Side-chain chemistry at the interface of a minibinder

The starting design was a 63-residue minibinder, with one strand and two helices facing a nuclear transport factor 2 family protein from an Acidimicrobiales bacterium.

Target sequence: MDTTTTTTTTARNAIETVGGIYAAFGHGDLAGLFDLLHPEIDWSITVTAPGGDLVPMLRNGIGHGAAEEYFAGVGQLEIHVFEVGRLFVDGDVVIAEVHLEATHRVSGKRAVLDELHHWTVRDGLAVRYRPYLDTAALIELYRP

Starting binder sequence: PSFRFRFRPDDEDDAEAAAGLRRFFIQILLRVFFRLLNSDDDSEQSRRKIAAILPALRDLLRQ

Computed backbone of the complex, before any changes:
Amino acid sequence: MDTTTTTTTTARNAIETVGGIYAAFGHGDLAGLFDLLHPEIDWSITVTAPGGDLVPMLRNGIGHGAAEEYFAGVGQLEIHVFEVGRLFVDGDVVIAEVHLEATHRVSGKRAVLDELHHWTVRDGLAVRYRPYLDTAALIELYRP
Amino acid sequence: PSFRFRFRPDDEDDAEAAAGLRRFFIQILLRVFFRLLNSDDDSEQSRRKIAAILPALRDLLRQ
């Protein structure tokens, strides 16, 4: 029963890591959040649509620096609602439902975004992150 | 174990989450801001990143 036991333990560990990331985010614990990110985490999103380069959250990269650029991009938004819903788990993978309502501080535009965040966890650390969302709405939010 | 986190204005529990998010973004924006300032990179891209960060820092620090 090693496979069943390993899968159950792996899934529990993955949920704990991802839940810890969102908890650290909500508590303002930047160091605690980054301690849950692998130093070479694959911040995995590439958007080729026109305007995607306006949005830091639509750039891929490796490591904590890429994650910092992502969060700095989110910081350009005034967040009115941020809700994490269900976490779906399969082995190393956690998918989180996320609801976001925000106004961009410079453009003044407002968006409502329902997102899926895909995380891969290994040995208690997130090794890959990819958001799935309405990229057209996000690009418009950042467009002057 | 499941995790739920919500931030909505005017809810008592949301006030704590709002404070948490404010602290998180102040910290991350300052980290990126000072990394850019301490860099030898004076490129247009670096200046654009700083310009994008400053309005957010101003708004968050005024709260």
């Amino acid at each position: 029963m090693d496979t069943t036991t390993t899968t159950t333990t792996t899934a529990r560990n993955a949920i704990e890591t991802v839940g810890g990331i969102y908890a650290a985010f909500g508590h303002g614990d930047l160091a605690g959040l980054f301690d849950l990110l692998h130093p070479e985490i694959d911040w995995s999103i590439t958007v080729t649509a026109p305007g995607g380069d306006l949005v830091p959250m639509l750039r891929n990269g490796i490591g904590h620096g890429a994650a910092e650029e992502y969060f700095a991009g989110v910081g350009q938004l005034e967040i009115h609602v941020f809700e994490v819903g269900r976490l779906f788990v399969d082995g190393d993978v956690v998918i989180a439902e996320v609801h976001l309502e925000a106004t961009h501080r410079v453009s003044g535009k407002r968006a409502v975004l329902d997102e899926l965040h895909h995380w891969t966890v290994r040995d208690g650390l997130a090794v890959r992150y990819r958001p799935y969302l309405d990229t057209a709405a996000l690009i418009e939010l950042y467009r002057p | 174990p499941s995790f739920r986190f919500r931030f909505r204005p005017d809810d008592e529990d949301d006030a704590e989450a709002a404070a948490g998010l404010r602290r998180f973004f102040i910290q991350i924006l300052l980290r990126v801001f000072f990394r850019l300032l301490n860099s030898d990179d004076d490129s247009e891209q670096s200046r654009r990143k700083i310009a994008a960060i400053l309005p957010a820092l101003r708004d968050l620090l005024r709260q």

All structures and binding outcomes here are computational estimates, and none was measured.

The binder's strand paired with the target's, backbone to backbone, at target Phe82 and Val84. Its first helix laid Phe24, Phe25 and Ile28 against a hydrophobic surface that included target Phe25, Leu30, Phe71 and Ile79, while binder Arg31 and Arg35 met target Glu68 and Glu69. The second helix reached target Arg105 and Val106. Each candidate below carried several binder substitutions and was compared with the running best, which it replaced only if it improved on it.

1. Arginine 4 to histidine, arginine 6 to glutamate, phenylalanine 7 to tryptophan and alanine 52 to aspartate left predicted binding about the same. Binder Trp7 lost the phenylalanine's contact with target Ile79 and its backbone hydrogen bond to target Phe82, and binder Glu6 brought a like charge near target Glu83. These contacts do not explain the neutral result, and the starting design was kept.

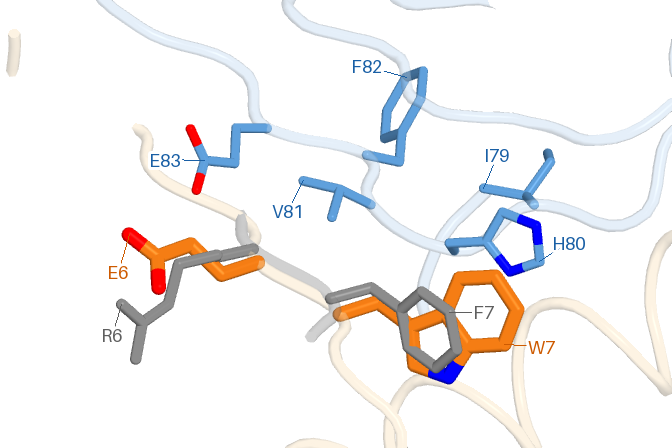
Binder phenylalanine 7 to tryptophan and arginine 6 to glutamate near target Ile79, Phe82 and Glu83, with old side chains gray, new ones orange and target residues blue. Each close-up shows one of several predicted models, with close polar atoms joined by dashes; a bond that most other predictions lack is treated as absent in the text.

2. Proline 1 to asparagine, phenylalanine 5 to leucine, proline 9 to alanine and isoleucine 28 to valine gave a predicted gain. Binder Leu5 kept the phenylalanine's contacts and added target Tyr22. Binder Ala9 formed a backbone hydrogen bond with target His80, plausibly because alanine has the amide hydrogen that proline lacks. The shorter Val28 no longer reached target Phe34. No single substitution could be credited, and all four entered the new running best.

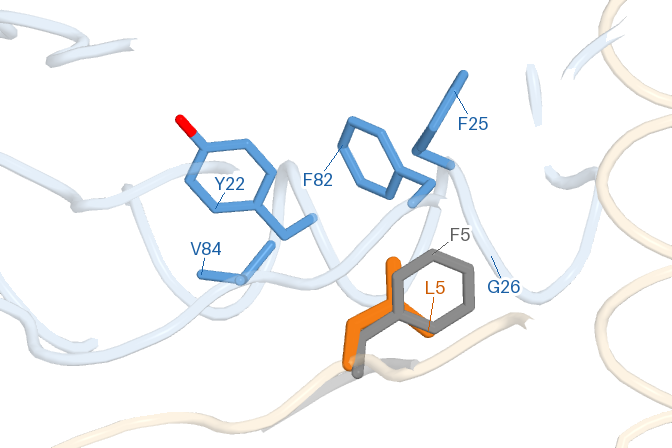
Binder phenylalanine 5 to leucine beside target Tyr22, Phe82 and Val84.

3. With glycine 20 to arginine, phenylalanine 24 to tyrosine, arginine 35 to glycine and leucine 60 to methionine, the candidate was expected to be a much weaker binder. Binder Tyr24 lost target Phe25, Leu33 and Phe71, perhaps because a hydroxyl suits that nonpolar patch poorly. Binder Arg20 lacked the glycine's backbone hydrogen bond to target Gly28, and binder Gly35 could not form salt bridges with target Glu68 and Glu69.

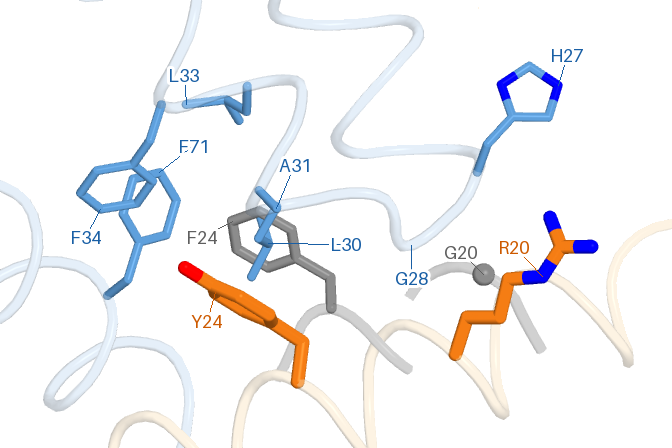
Binder phenylalanine 24 to tyrosine and glycine 20 to arginine near target Gly28, Leu30 and Phe71.

4. Leucine 5 to valine, arginine 8 to glutamate, phenylalanine 25 to arginine and arginine 31 to lysine produced a large predicted loss. The binder could not be placed reliably, so its new contacts were unknown. Likely causes were a charge replacing the ring that lay against target Val74 and Ile79, and a charge reversal at binder position 8, previously paired with target Glu83.

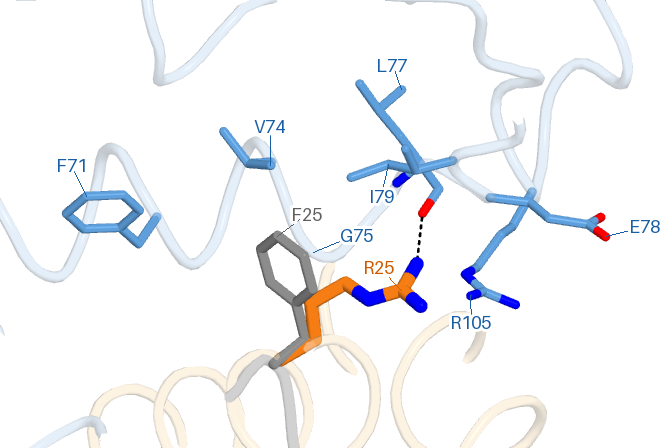
Binder phenylalanine 25 to arginine near target Val74, Gly75 and Ile79.

5. Asparagine 1 to lysine, arginine 6 to lysine and alanine 17 to leucine were computed to be roughly neutral. Binder Lys6 still touched target Glu83, but without the salt bridge that Arg6 made in the running best, suggesting that this pairing was dispensable. Binder Leu17 settled against target Gly26 as binder Leu5 left it.

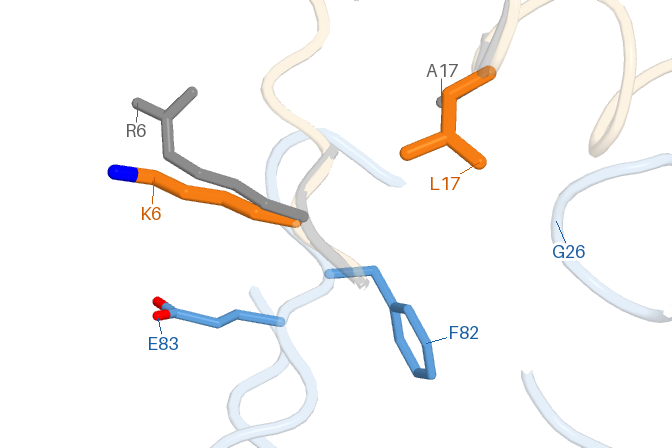
Binder arginine 6 to lysine and alanine 17 to leucine near target Glu83 and Gly26.

6. Arginine 23 to lysine, phenylalanine 24 to methionine, arginine 31 to lysine and arginine 35 to tyrosine were together expected to hurt. Binder Lys23 lost the hydrogen bond to the target's His27 backbone, and the flexible Met24 missed target Leu33 and Phe71. Binder Lys31 preserved the salt bridge to target Glu68, whereas the uncharged Tyr35 made no lasting contact.

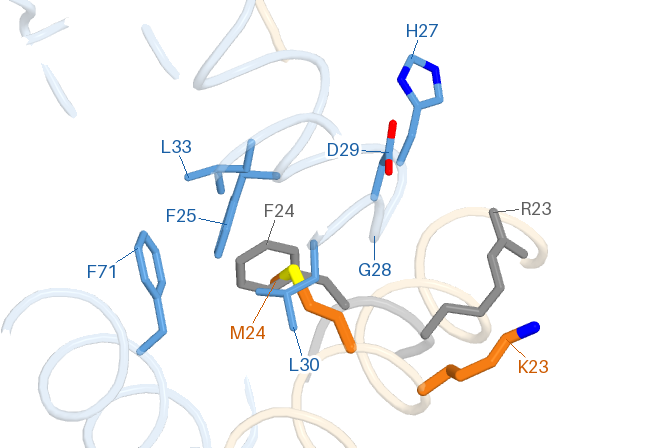
Binder phenylalanine 24 to methionine and arginine 23 to lysine near target His27, Leu30 and Phe71.

7. Arginine 4 to threonine, phenylalanine 7 to histidine and alanine 56 to glutamine were computed to be highly unfavorable. The smaller, more polar His7 only grazed the target strand, losing target Ile79 and the backbone bond to target Phe82. Tryptophan had lost these too without a predicted penalty, so polarity may have mattered, as may the contacts lost elsewhere with target Ala72 and Val106.

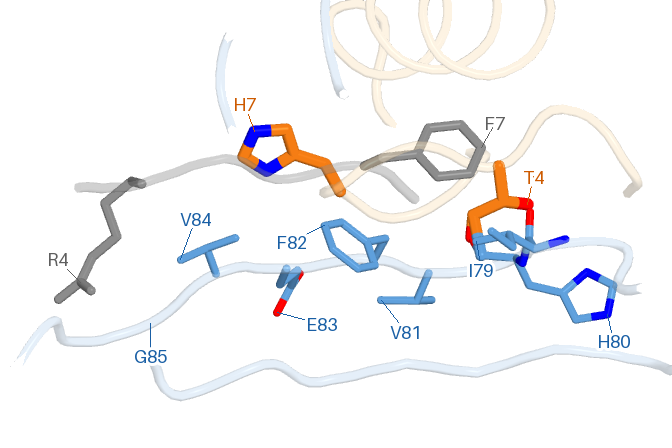
Binder phenylalanine 7 to histidine and arginine 4 to threonine along target Ile79 to Gly85.

8. Arginine 4 to leucine, leucine 5 to methionine, phenylalanine 24 to leucine and aspartate 59 to phenylalanine made little predicted difference. Binder Leu4 gained packing with target Tyr22, Val84 and Leu87, plus a backbone bond to that valine. This may have offset binder Leu24 falling short of target Leu33 and Phe71, and binder Phe59 trading a salt bridge with target Arg105 for simple contact.

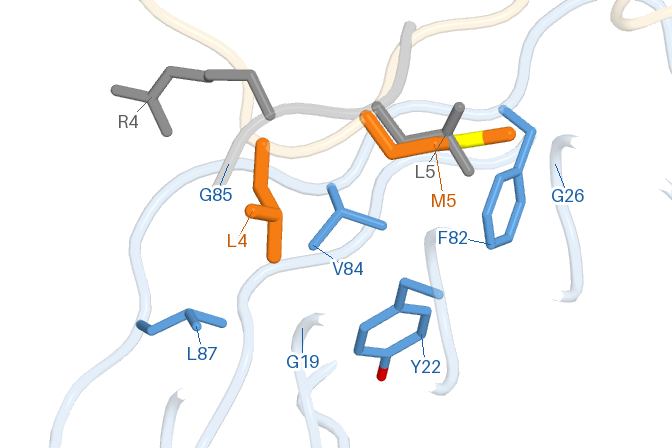
Binder leucine 5 to methionine and arginine 4 to leucine near target Tyr22, Val84 and Leu87.

9. After arginine 4 to glutamate, leucine 5 to valine and arginine 31 to lysine, predicted binding was essentially unchanged. Binder Glu4 made no lasting contact, Val5 kept its backbone bond to target Val84, and Lys31 still paired with target Glu68. Tolerance of the latter two substitutions pointed to binder positions 8 and 25 as the likelier trouble in candidate 4.

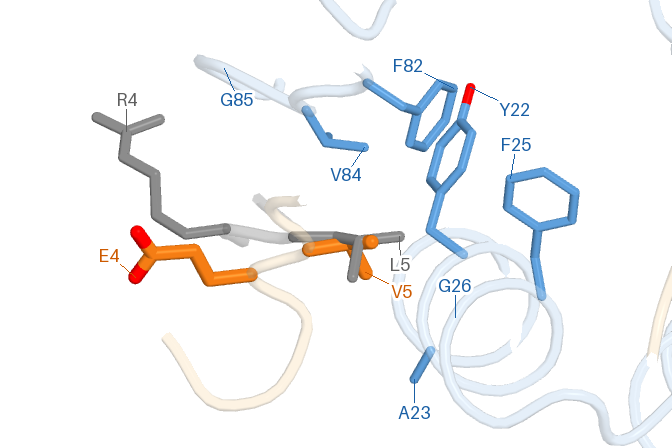
Binder leucine 5 to valine and arginine 4 to glutamate near target Tyr22, Phe82 and Val84.

10. Valine 28 to isoleucine, alanine 52 to isoleucine and aspartate 59 to glutamate led to a predicted loss. Binder Ile28 regained target Phe34 and Ile52 rested on target Gln76, but the longer Glu59 did not keep the salt bridge to target Arg105, and binder Pro55 left target Val106. The added bulk may have disturbed the second helix's fit.

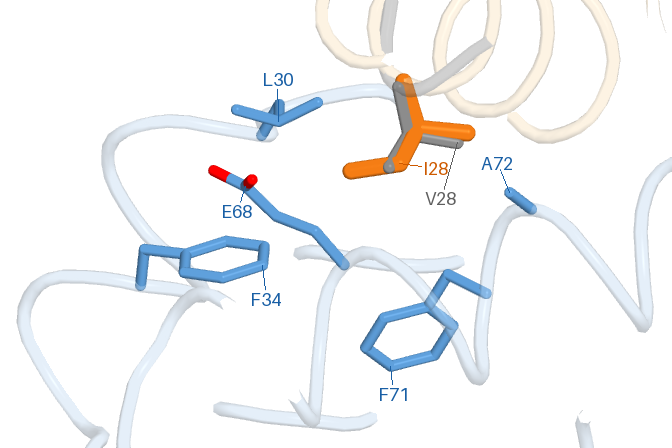
Binder valine 28 to isoleucine among target Leu30, Phe34 and Phe71.

11. Phenylalanine 3 to proline, arginine 4 to valine, phenylalanine 7 to tyrosine and phenylalanine 25 to leucine were expected neither to help nor to hurt. Binder Val4 took over contacts with target Val84 and Leu87 from Phe3, and binder Tyr7 retained target Ile79 and the backbone pairing. Binder Leu25 held target Val74 and Gly75 but lost target Phe25 and Ile79, so gains and losses may have balanced.

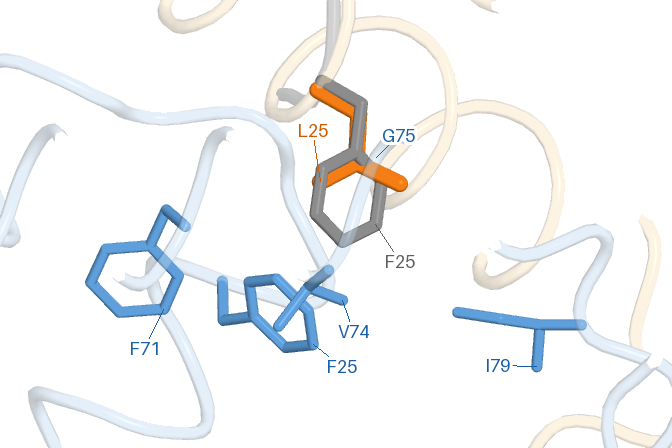
Binder phenylalanine 25 to leucine near target Phe25, Val74 and Ile79.

12. Phenylalanine 24 to tryptophan, leucine 29 to aspartate, arginine 31 to lysine and arginine 35 to valine were expected to hurt severely. No dependable binding arrangement emerged. Tryptophan may have been too large for the patch around target Leu30, and aspartate put a charge where leucine had covered target Ala72. Valine could not replace the salt bridges of binder Arg35.

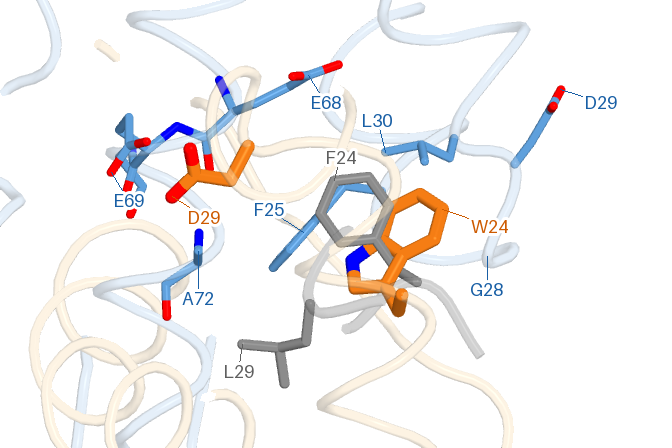
Binder phenylalanine 24 to tryptophan and leucine 29 to aspartate, overlaid on the earlier design's pose near target Leu30 and Ala72.

13. Glutamate 16 to leucine, phenylalanine 25 to isoleucine and arginine 31 to methionine gave what was expected to be a weaker binder. Binder Ile25 made the same contacts as the tolerated leucine, while Met31 lost the salt bridge to target Glu68. That missing charge was a plausible cause, though isoleucine's branching may also have suited the helix less well.

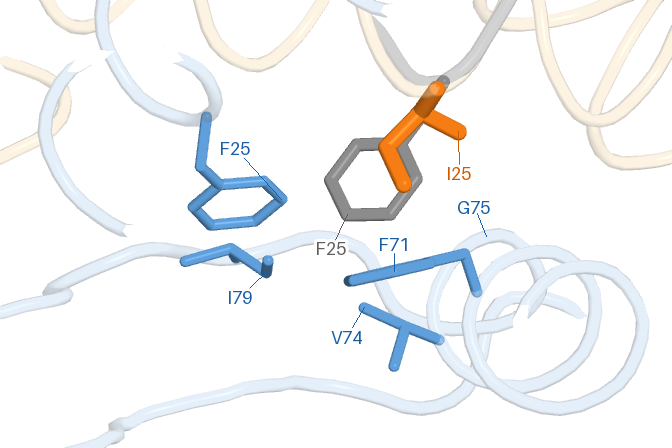
Binder phenylalanine 25 to isoleucine near target Phe25, Val74 and Ile79.

14. Phenylalanine 3 to leucine, valine 32 to arginine, proline 55 to asparagine and alanine 56 to valine were computed to be unfavorable. Binder Leu3 retained only target Gly19, and Asn55 lost target Val106. Binder Arg32 formed a salt bridge with target Glu69, but binder Arg35 and Lys49 lost theirs, suggesting that the extra charge merely competed for the same partner.

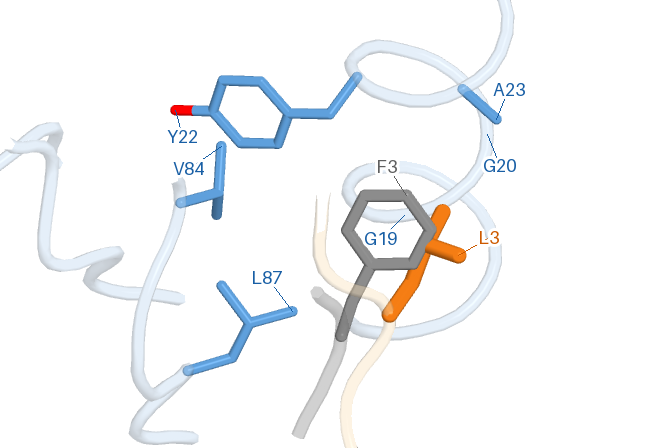
Binder phenylalanine 3 to leucine near target Gly19, Tyr22 and Leu87.

15. Glutamate 16 to aspartate, alanine 17 to serine, phenylalanine 24 to alanine and leucine 60 to alanine brought a steep predicted loss. Binder positions 16 and 17 had been peripheral, and Ala60 still touched target Arg105. The likeliest cause was binder Ala24, whose methyl group could not reach target Phe25, Leu33 or Phe71.

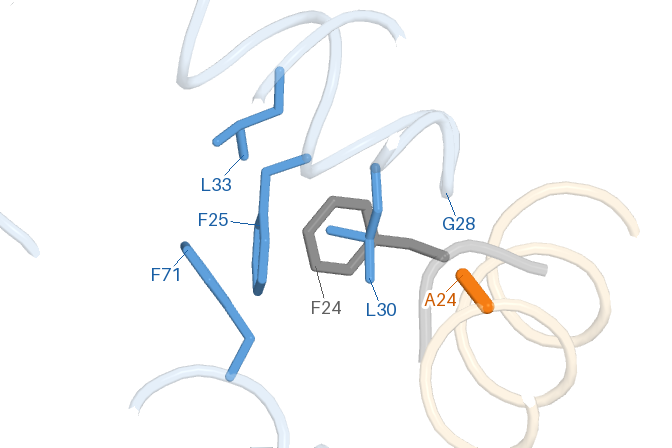
Binder phenylalanine 24 to alanine near target Phe25, Leu33 and Phe71.

16. Arginine 4 to valine, alanine 17 to valine and glutamine 45 to arginine were expected to help. Where arginine had only brushed the target, binder Val4, well suited to a strand, hydrogen-bonded to the target's Val84 backbone and nestled against target Tyr22, Val84 and Leu87, replacing binder Phe3 there. Binder Val17 remained peripheral, and Arg45 sat near a like charge, target Arg59. Valine 4 seemed the likeliest contributor, although it had also appeared in the neutral candidate 11. All three passed into the new running best.

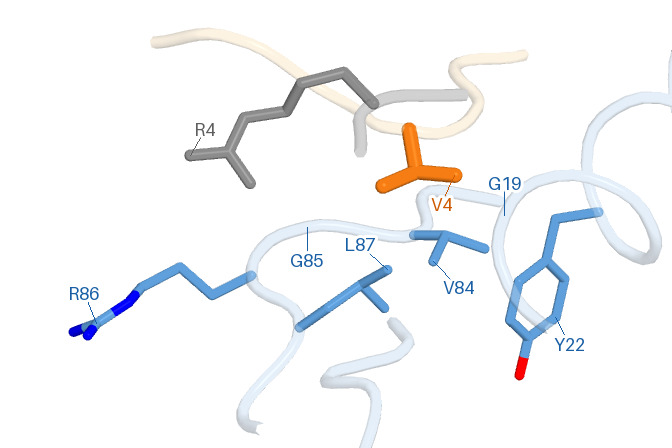
Binder arginine 4 to valine beside target Tyr22, Val84 and Leu87.

17. Phenylalanine 3 to aspartate, leucine 21 to valine, glutamine 27 to phenylalanine and aspartate 59 to asparagine resulted in a predicted loss. Binder Phe27 could not donate the glutamine's hydrogen bond to the target's Gly28 backbone, and Asn59 lost the salt bridge to target Arg105. Binder Val4 also lost its backbone bond to target Val84, so the strand may have loosened.

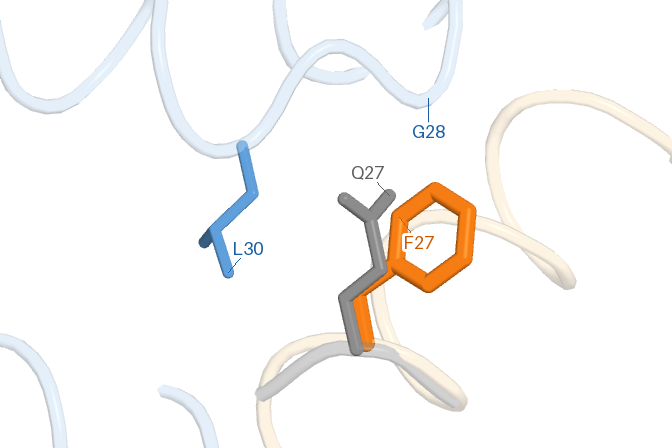
Binder glutamine 27 to phenylalanine near target Gly28 and Leu30.

18. Phenylalanine 7 to tyrosine, glutamine 27 to alanine, arginine 31 to lysine and phenylalanine 33 to tyrosine were computed to change little. Binder Tyr7 and Lys31 preserved their main contacts, and Tyr33 stayed off the interface. Binder Ala27 also lacked the hydrogen bond to target Gly28, so that bond alone probably did not explain candidate 17.

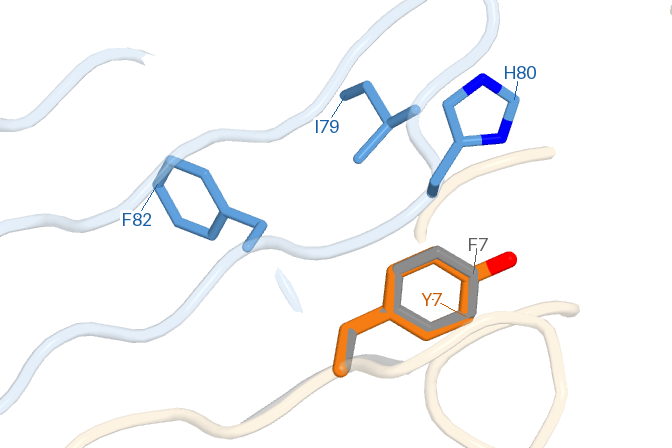
Binder phenylalanine 7 to tyrosine beside target Ile79, His80 and Phe82.

The best design overall was candidate 16, which also carried the substitutions of candidate 2. Its interface was confidently modelled, and it was expected to be a much stronger binder than the start.

Final binder sequence: NSFVLRFRADDEDDAEVAAGLRRFFIQVLLRVFFRLLNSDDDSERSRRKIAAILPALRDLLRQ

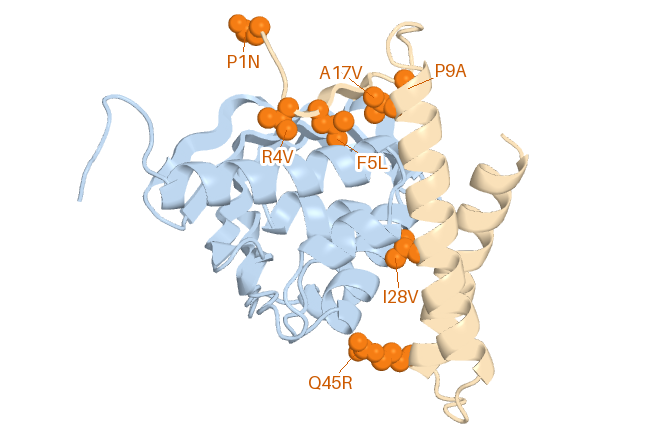
The final complex, with the target pale blue, the binder pale orange and side chains that differ from the start as orange spheres.

Although no substitution was tested alone, the predictions favored a binder strand paired with target His80, Phe82 and Val84, carrying aliphatic side chains at positions 4 and 5, phenylalanine or tyrosine at 7, and alanine at 9. On the first helix they favored phenylalanine at 24 and 25, with leucine tolerated, and nonpolar residues at 28, 29 and 32. Around this core, they favored keeping arginine or lysine at 31 and arginine at 35 for target Glu68 and Glu69, arginine at 8 for target Glu83, and proline at 55 for target Val106. Changes to avoid, judging from the predicted losses, were charges at binder positions 25, 29 or 32, histidine at 7, a tiny, polar or oversized residue at 24, and removal of the positive charges facing the target's acidic helix.